The starting design is a 63-residue minibinder modelled against an archaeal 2-phospho-L-lactate guanylyltransferase. It lays its first helix across a largely hydrophobic stretch of the target, with its first strand and second helix making further contacts alongside. All structures and outcomes here are computed, and none should be taken as an experimental finding.

Target sequence: MVQAAVLLKLVDAKSRLAPFLSLAQRQTMVLYMLSHVLNVLEDVPTMILTRSFCALGTRSDEENINECIDMVRRSIDDDLVVVTSDLPFFNKEALQALTSEPETLAIGPSHNGGTSGLFIPRSIDFSPRFGRGSLERHRQQSVEKGHTMRLVDMPAFRDVDTWEDVEWIFENAPSSAIGRFLSGLAKRPITAF

Starting design: MNLEEILKNLAKFAKRNGGTFRIEFSDEDKELAEFIVDFFRENGFKAEIFKLKDGSYLVEIRK

Predicted complex (target, then binder):
Amino acid sequence: MVQAAVLLKLVDAKSRLAPFLSLAQRQTMVLYMLSHVLNVLEDVPTMILTRSFCALGTRSDEENINECIDMVRRSIDDDLVVVTSDLPFFNKEALQALTSEPETLAIGPSHNGGTSGLFIPRSIDFSPRFGRGSLERHRQQSVEKGHTMRLVDMPAFRDVDTWEDVEWIFENAPSSAIGRFLSGLAKRPITAF
Amino acid sequence: MNLEEILKNLAKFAKRNGGTFRIEFSDEDKELAEFIVDFFRENGFKAEIFKLKDGSYLVEIRK
């Protein structure tokens, strides 16, 4: 059996977009992309991990989320697929590709040297370390521990973090669901909640 | 898709999966946090809002 963990940060969401989008717009965008990822995972038992899911301390948000993943993995009997919440192109083909070899680590790289998806079979000793530069950290750990890691390089793992990423979508995928959403979001005044 | 439509989808997820769903907000987004709490209460969830020591807000939603 496979369980999913979706990584979410809403506090100071997408701060690199602050010059272009209000905080409310950035939070709505994050919630939109989260909703999309959760819909793709509709047939998989799924949990959402935030910094507040686990104990927070003096550690960075990055350290806290990785500690949460480690704790979750120790507490379940199933294989774990971890995905970030900011994947507006994520789809069932990418989910299947990550999980298709149930005894083998698989990684879906982001376009900026990170990790958008990671499949960790229950039987494999592996400690994920998401964050800046995590693609290489994950590959290096697999080599050090003697595990094969499959690279699942698909457009579905493209994340959205910077204004350049938003511009890329307007230029290359304007008719996509995320493209239409972003066009509508940018044109609306800040809405009272 | 607007915020209410997004939240309806999250509510479908929460009903399907059970368990506790937590979202943190900055202190300047208290109104958004309160709107979300009200939305989930109207959709049959137990929802609470807490102010954290760093000034942020935690919204906790459970079935």

Along the binder's first helix, I6 rests on target L31, Y32 and F181, L10 on target L34 and S35, and F13 on target L38, T46 and I48. On the first strand, binder F21 meets target I48, while I23 and F25 meet target L10. The second helix brings L32 and F35 against target F193. Binder E24 and D54 form salt bridges with target R51.

Each design below is built on, and compared with, the best one so far, which we call the template. Mutations always refer to the binder.

How does predicted affinity change with L32Y?

Prediction: It rises. The leucine, on the second helix, lies against target Q27 and F193. The tyrosine keeps the Q27 contact, trades F193 for A24, and hydrogen bonds to both the side chain and the backbone of target T28. Binder L3 also settles against T28. This site mixes polar and nonpolar groups, so it probably suits a ring that can pack while offering a hydroxyl. L32Y joins the template.

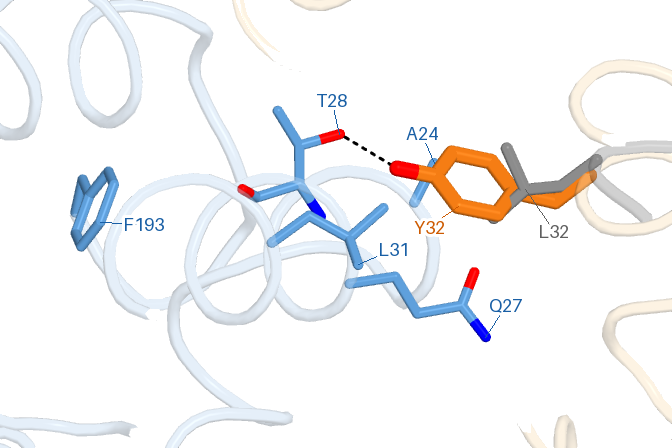
L32Y near target A24, Q27 and T28, with the old side chain in gray, the new one in orange and target residues in blue. In every panel, a dashed line is a polar contact in that particular model; only those that persist from model to model count as bonds in the text.

Could E24Q weaken the modelled interaction with the target?

Prediction: Yes, it likely does. The glutamate on the first strand packs against target S52 and hydrogen bonds to its side chain and backbone. Glutamine retains only the side-chain bond, and a new contact between binder R22 and target F53 does not make up the difference. The two residues are nearly the same size, so the loss may come from removing a good hydrogen-bond acceptor and a negative charge beside target R51. E24 stays.

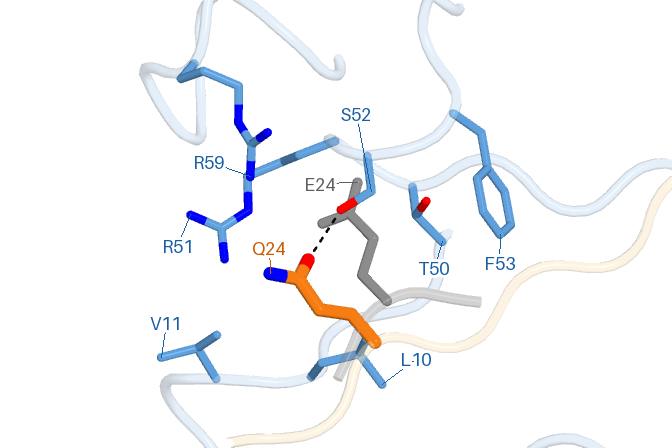
E24Q beside target T50, R51 and S52.

Is the L7R/E60D design expected to bind less or more avidly than the template?

Prediction: Far less avidly. L7, on the first helix, only grazes target L31, whereas the arginine reaches target F193. Position 60, on the third strand, has no lasting target contact with either acid. Binder R16 even gains a hydrogen bond to the backbone of target L41, so the contacts do not explain the drop. A charge in hydrophobic surroundings could be costly, as could a poorer strand former like aspartate, but the effects cannot be separated. Neither mutation is kept.

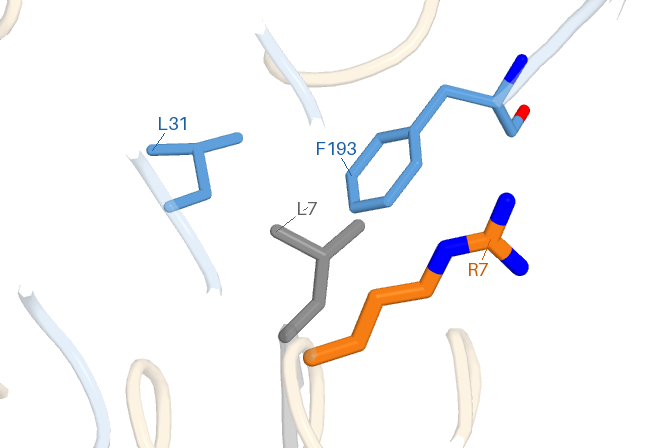
L7R with target L31 and F193.

Does L3Y/F21W compromise predicted recognition of the target?

Prediction: Yes, recognition suffers. Position 3, early in the first helix, touches target T28 as either leucine or tyrosine. On the first strand, tryptophan keeps the contact F21 had with target I48 and adds target L38. However, binder Y32 loses its hydrogen bond to the T28 backbone. The extra bulk may disturb the fit, though we cannot say which larger residue is responsible. The template is unchanged.

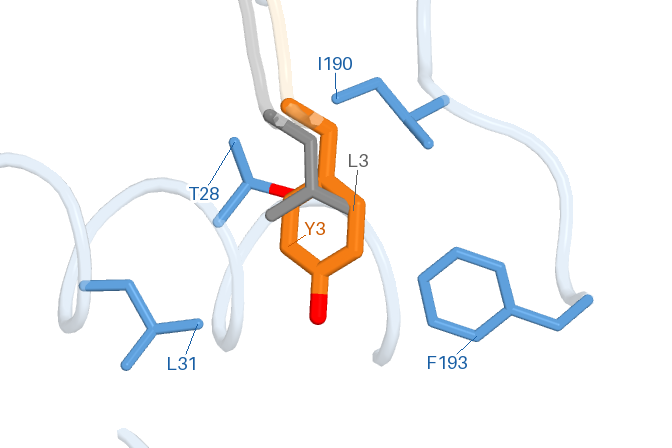
L3Y near target T28, L31 and F193.

What does I6L/F25M do to predicted affinity?

Prediction: It falls sharply. In the template, I6 on the first helix nestles among target L31, Y32 and F181, and F25 on the first strand lies against target L10 and Q27. The mutated binder cannot be placed on the target with confidence, so there are no reliable new contacts to compare. Both replacements are hydrophobic, which suggests that shape matters for at least one of these positions. Both are discarded.

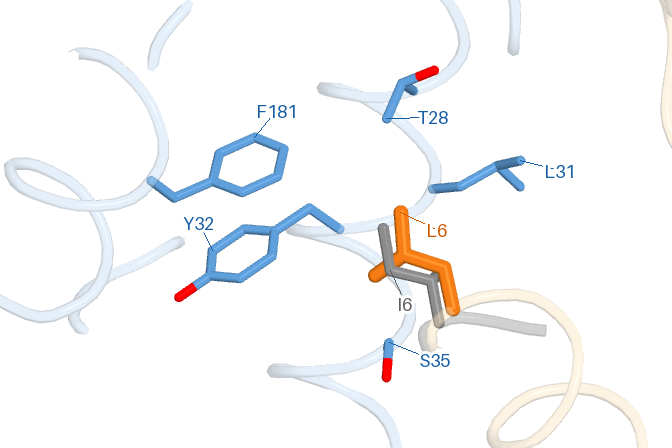
I6L with target L31, Y32 and F181 among the surrounding residues.

Might F21Y weaken the computed interaction?

Prediction: Yes, it probably weakens it. Tyrosine sits on target I48 just as phenylalanine does, and its hydroxyl finds no hydrogen-bond partner on the target. Farther away, binder L3 loses touch with target T28 and binder Y32 loses its bond to that residue's backbone. A hydroxyl may be a poor match for this nonpolar spot, nudging the binder enough to be felt elsewhere. F21 remains.

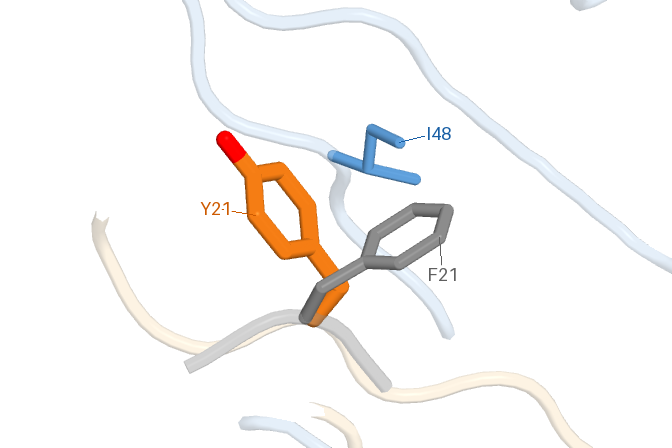
F21Y next to target I48.

Should F13W/N17Q bind less or more avidly than the template in the model?

Prediction: Far more avidly. Both positions lie toward the end of the first helix. Tryptophan covers the same target residues as phenylalanine, L38, T46 and I48, but with a broader ring. N17 only brushes target T46 in the template, while the longer glutamine hydrogen bonds to the backbones of target V44 and T46. Binder I23 also picks up target L8.

Fuller hydrophobic coverage and better reach to the backbone are both plausible reasons for the gain. Since the mutations arrive together, neither can claim it alone, and both enter the template.

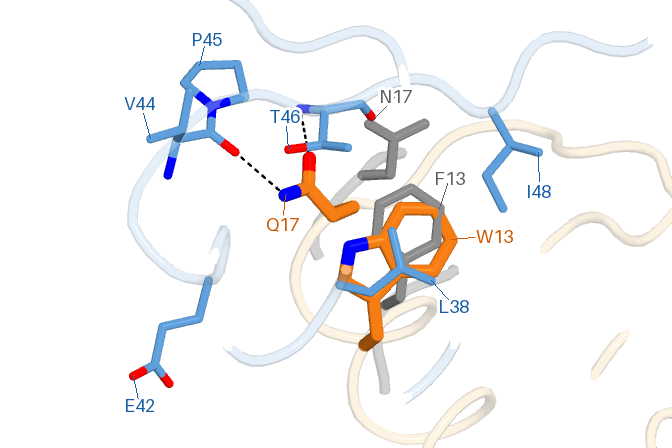
F13W/N17Q with target L38, V44, T46 and I48.

Is predicted recognition compromised by L10S/D54E?

Prediction: Yes, severely. Binder L10, in the middle of the first helix, packs against target L34 and S35, but serine merely skims target M47. In a binder loop, D54 pairs with target R51, whereas glutamate holds no consistent contact. The binder shifts on the target, with E24 losing its hydrogen bond to target S52 and D29 leaving target L23 and Q27.

Swapping a central leucine for a small polar residue could remove an anchor, and lengthening an acid could spoil a salt bridge despite preserving the charge. Either or both may be at work, and neither is retained.

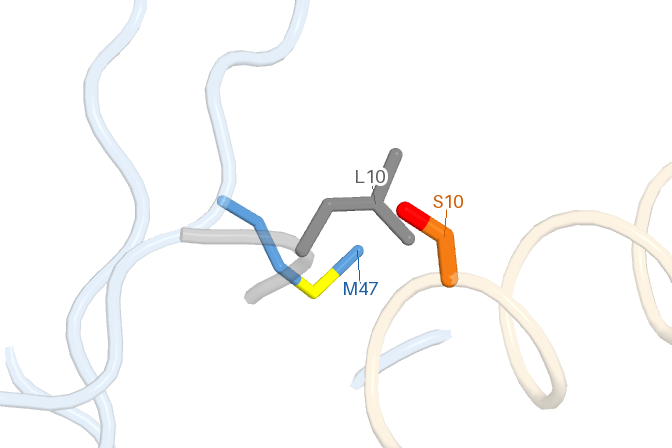
L10S near target M47, with the old binder superimposed on the new pose.

Which way does F21L move predicted affinity?

Prediction: It falls. Leucine still touches target I48, and binder E24 gains packing against target R51, but binder I6 loses target F181. With both tyrosine and leucine faring worse, this strand position seems to prefer the size and flat, nonpolar face of phenylalanine. Simply reaching I48 is evidently not enough. The template keeps F21.

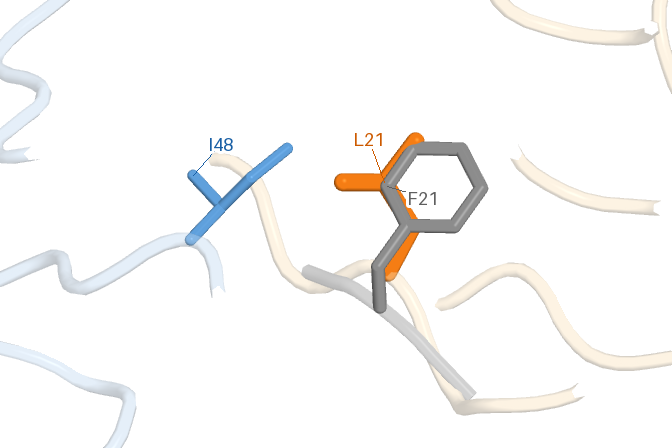
F21L against target I48.

Could M1N/L7F weaken the modelled interaction?

Prediction: Yes, and probably by a lot. The binder's N-terminal methionine rests on target Y32, a contact that asparagine does not sustain. On the first helix, phenylalanine presses against target L31, which L7 only grazed. Binder E28 gains target L23, but binder Y32 loses both target A24 and its bond to the backbone of target T28. The cost could come from giving up the methionine's packing, from crowding at position 7, or from both. The pair is dropped.

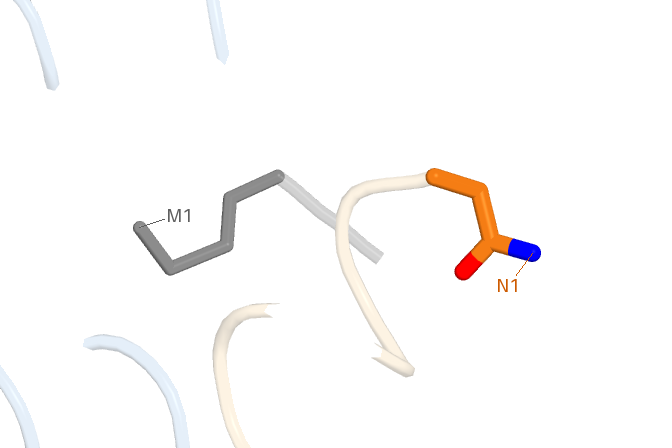
M1N, with the old binder superimposed on the new pose and no target residue near enough to show.

Is the I23L design predicted to bind less or more avidly than the template?

Prediction: More avidly. Isoleucine on the first strand touches target L8 and L10, while leucine touches only L10, so the contacts offer no explanation. Leucine branches farther from the backbone and may sit more comfortably between binder and target, but that is conjecture. I23L is carried forward.

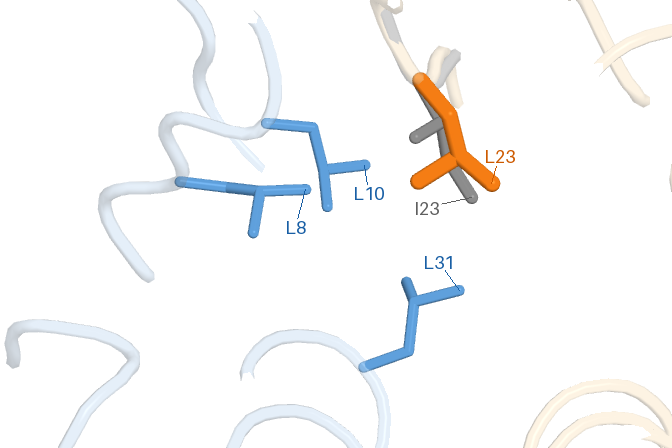
I23L near target L8, L10 and L31.

Does F25L compromise recognition in the model?

Prediction: No, recognition is essentially unaffected. Leucine takes over the phenylalanine's packing against target L10, and binder E31 gains a contact with target F193. This strand position apparently does not need an aromatic ring. That casts some suspicion on I6L in the earlier I6L/F25M design, although methionine was never tried alone here. With no clear gain, F25 stays.

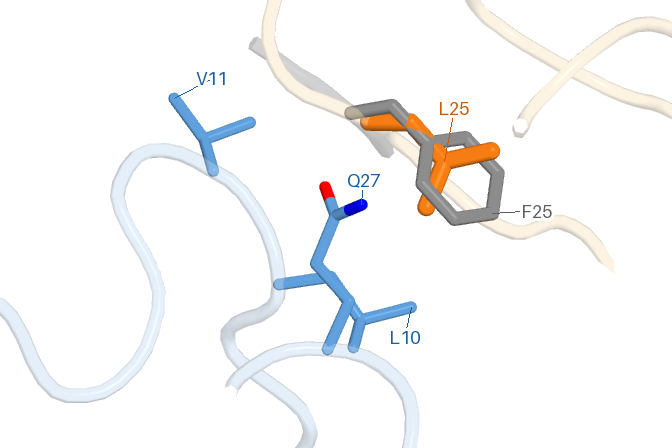
F25L with target L10, V11 and Q27.

What happens to predicted affinity with F21W/S56G?

Prediction: It drops steeply. Tryptophan meets target I48, as phenylalanine did, and position 56 on the third strand has no stable target contact before or after. Binder L10 gains target L31, but the salt bridge from binder D54 to target R51 disappears. Glycine could loosen the strand next to the D54 loop, and tryptophan could be too bulky. Both designs containing W21 fare worse, but each carries a second mutation. We keep F21 and S56.

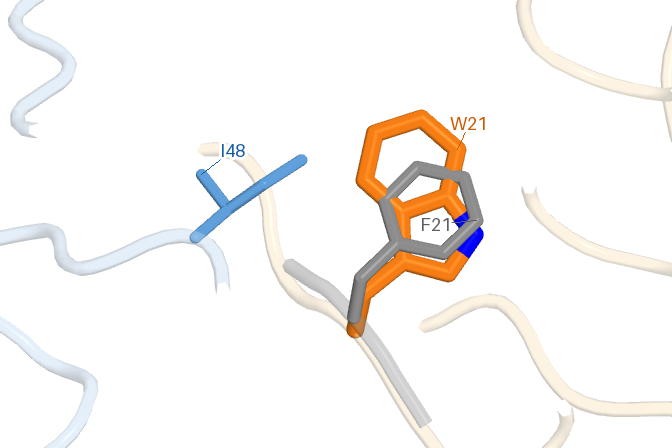
F21W beside target I48.

Could D29Q/S56E weaken the predicted interaction?

Prediction: Unlikely; it should stay similar. In the loop after the first strand, D29 touches target L23 and Q27, while glutamine keeps only L23. Glutamate at position 56 reaches the target where serine did not, packing against V11 and forming a salt bridge with R51. The gain and loss may cancel, or another acid may add little to an arginine that already has a partner. The template stands.

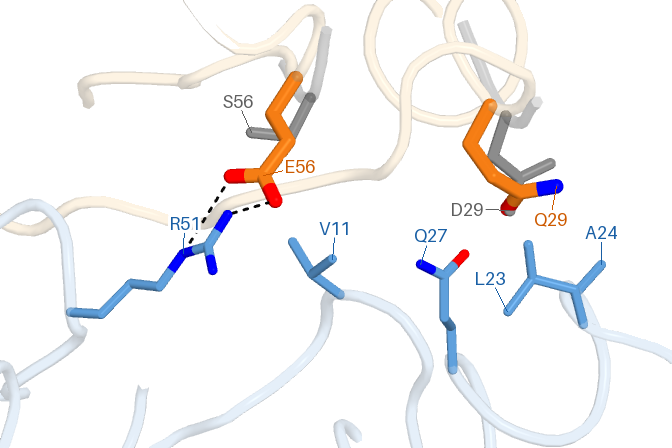
D29Q/S56E with target V11, L23, Q27 and R51.

Would S26D/D29S be expected to bind less or more avidly than the template?

Prediction: More avidly. These mutations move an aspartate within the same loop. S26 makes only glancing contact with target V11, D12 and L23. Aspartate there packs against V11 and L23 and hydrogen bonds to target Q27 and the backbone of target D12. At position 29, serine replaces the old packing against L23 and Q27 with a hydrogen bond to Q27, and binder E28 now meets target L23.

The new hydrogen bonds seem to outweigh any repulsion between binder D26 and the nearby charge of target D12. The credit belongs to the pair, and both go into the template.

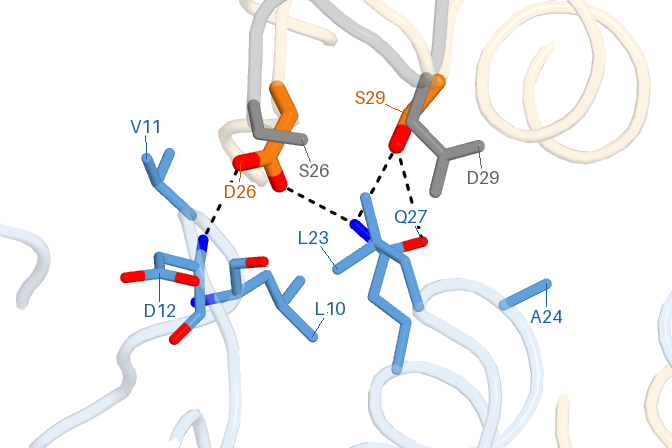
S26D/D29S among target V11, D12, L23 and Q27.

Does L23F compromise computed recognition of the target?

Prediction: No, recognition is about the same. Binder L23 touches only target L10, whereas phenylalanine extends from the first strand to target L8, L10, L31 and L34. Binder D26 also no longer sits close to the like charge of target D12. These apparent advantages bring no clear benefit, perhaps because fitting the ring has a cost of its own. The leucine stays.

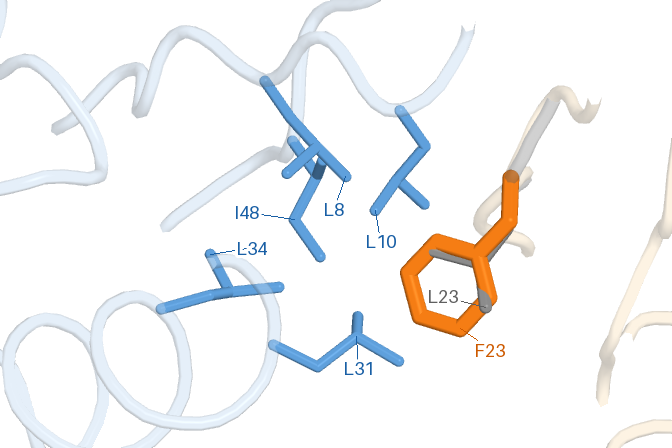
L23F with target L8, L10, L31 and L34.

How does predicted affinity respond to R16M?

Prediction: It holds steady. Near the end of the first helix, arginine has only a faint contact with target E42 in this template, and the same is true of methionine. Opposite charges that hardly meet probably contribute little, so removing one costs little. R16 is left in place.

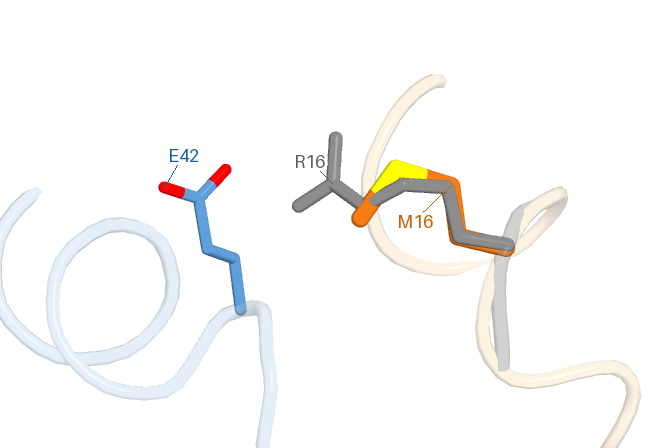
R16M near target E42.

The best design overall is the one produced by S26D/D29S, which carries F13W/N17Q/I23L/S26D/D29S/L32Y relative to the start. It is predicted to bind far better than the starting design, and its interface is modelled with confidence.

Final design: MNLEEILKNLAKWAKRQGGTFRLEFDDESKEYAEFIVDFFRENGFKAEIFKLKDGSYLVEIRK

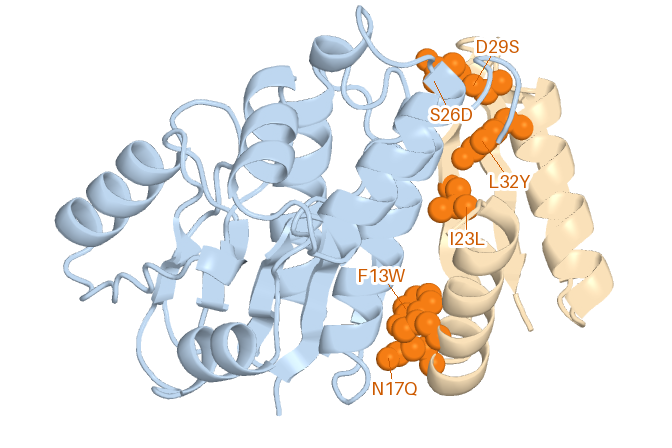
The final complex, with the target in pale blue, the binder in pale orange and side chains that differ from the start as orange spheres.

For this target, the predictions favor a well-fitted hydrophobic center. On the binder's first helix, that means I6 against target L31, Y32 and F181, L10 against target L34 and S35, and W13 over target L38, T46 and I48. On the first strand, position 21 does best as phenylalanine, while positions 23 and 25 accept either leucine or phenylalanine against target L10.

Around that center, the predictions favor polar groups with the reach to find specific partners. Binder Q17 bonds to the backbone of target V44 and T46, Y32 to target T28, and D26 and S29 to target Q27, with D26 also reaching the backbone of target D12. The acids E24 and D54 belong beside target R51 and S52.

The models argue against neutralizing binder E24 or replacing F21. They also suggest caution with polar substitutions at binder M1 and L10, larger residues at L3 and L7, any change to I6, glutamate at 54, glycine at 56 and aspartate at 60, though each of these was tried only alongside another mutation. Extra contacts alone do not reliably raise predicted affinity, and the favored designs add them while preserving the interactions around target T28 and R51.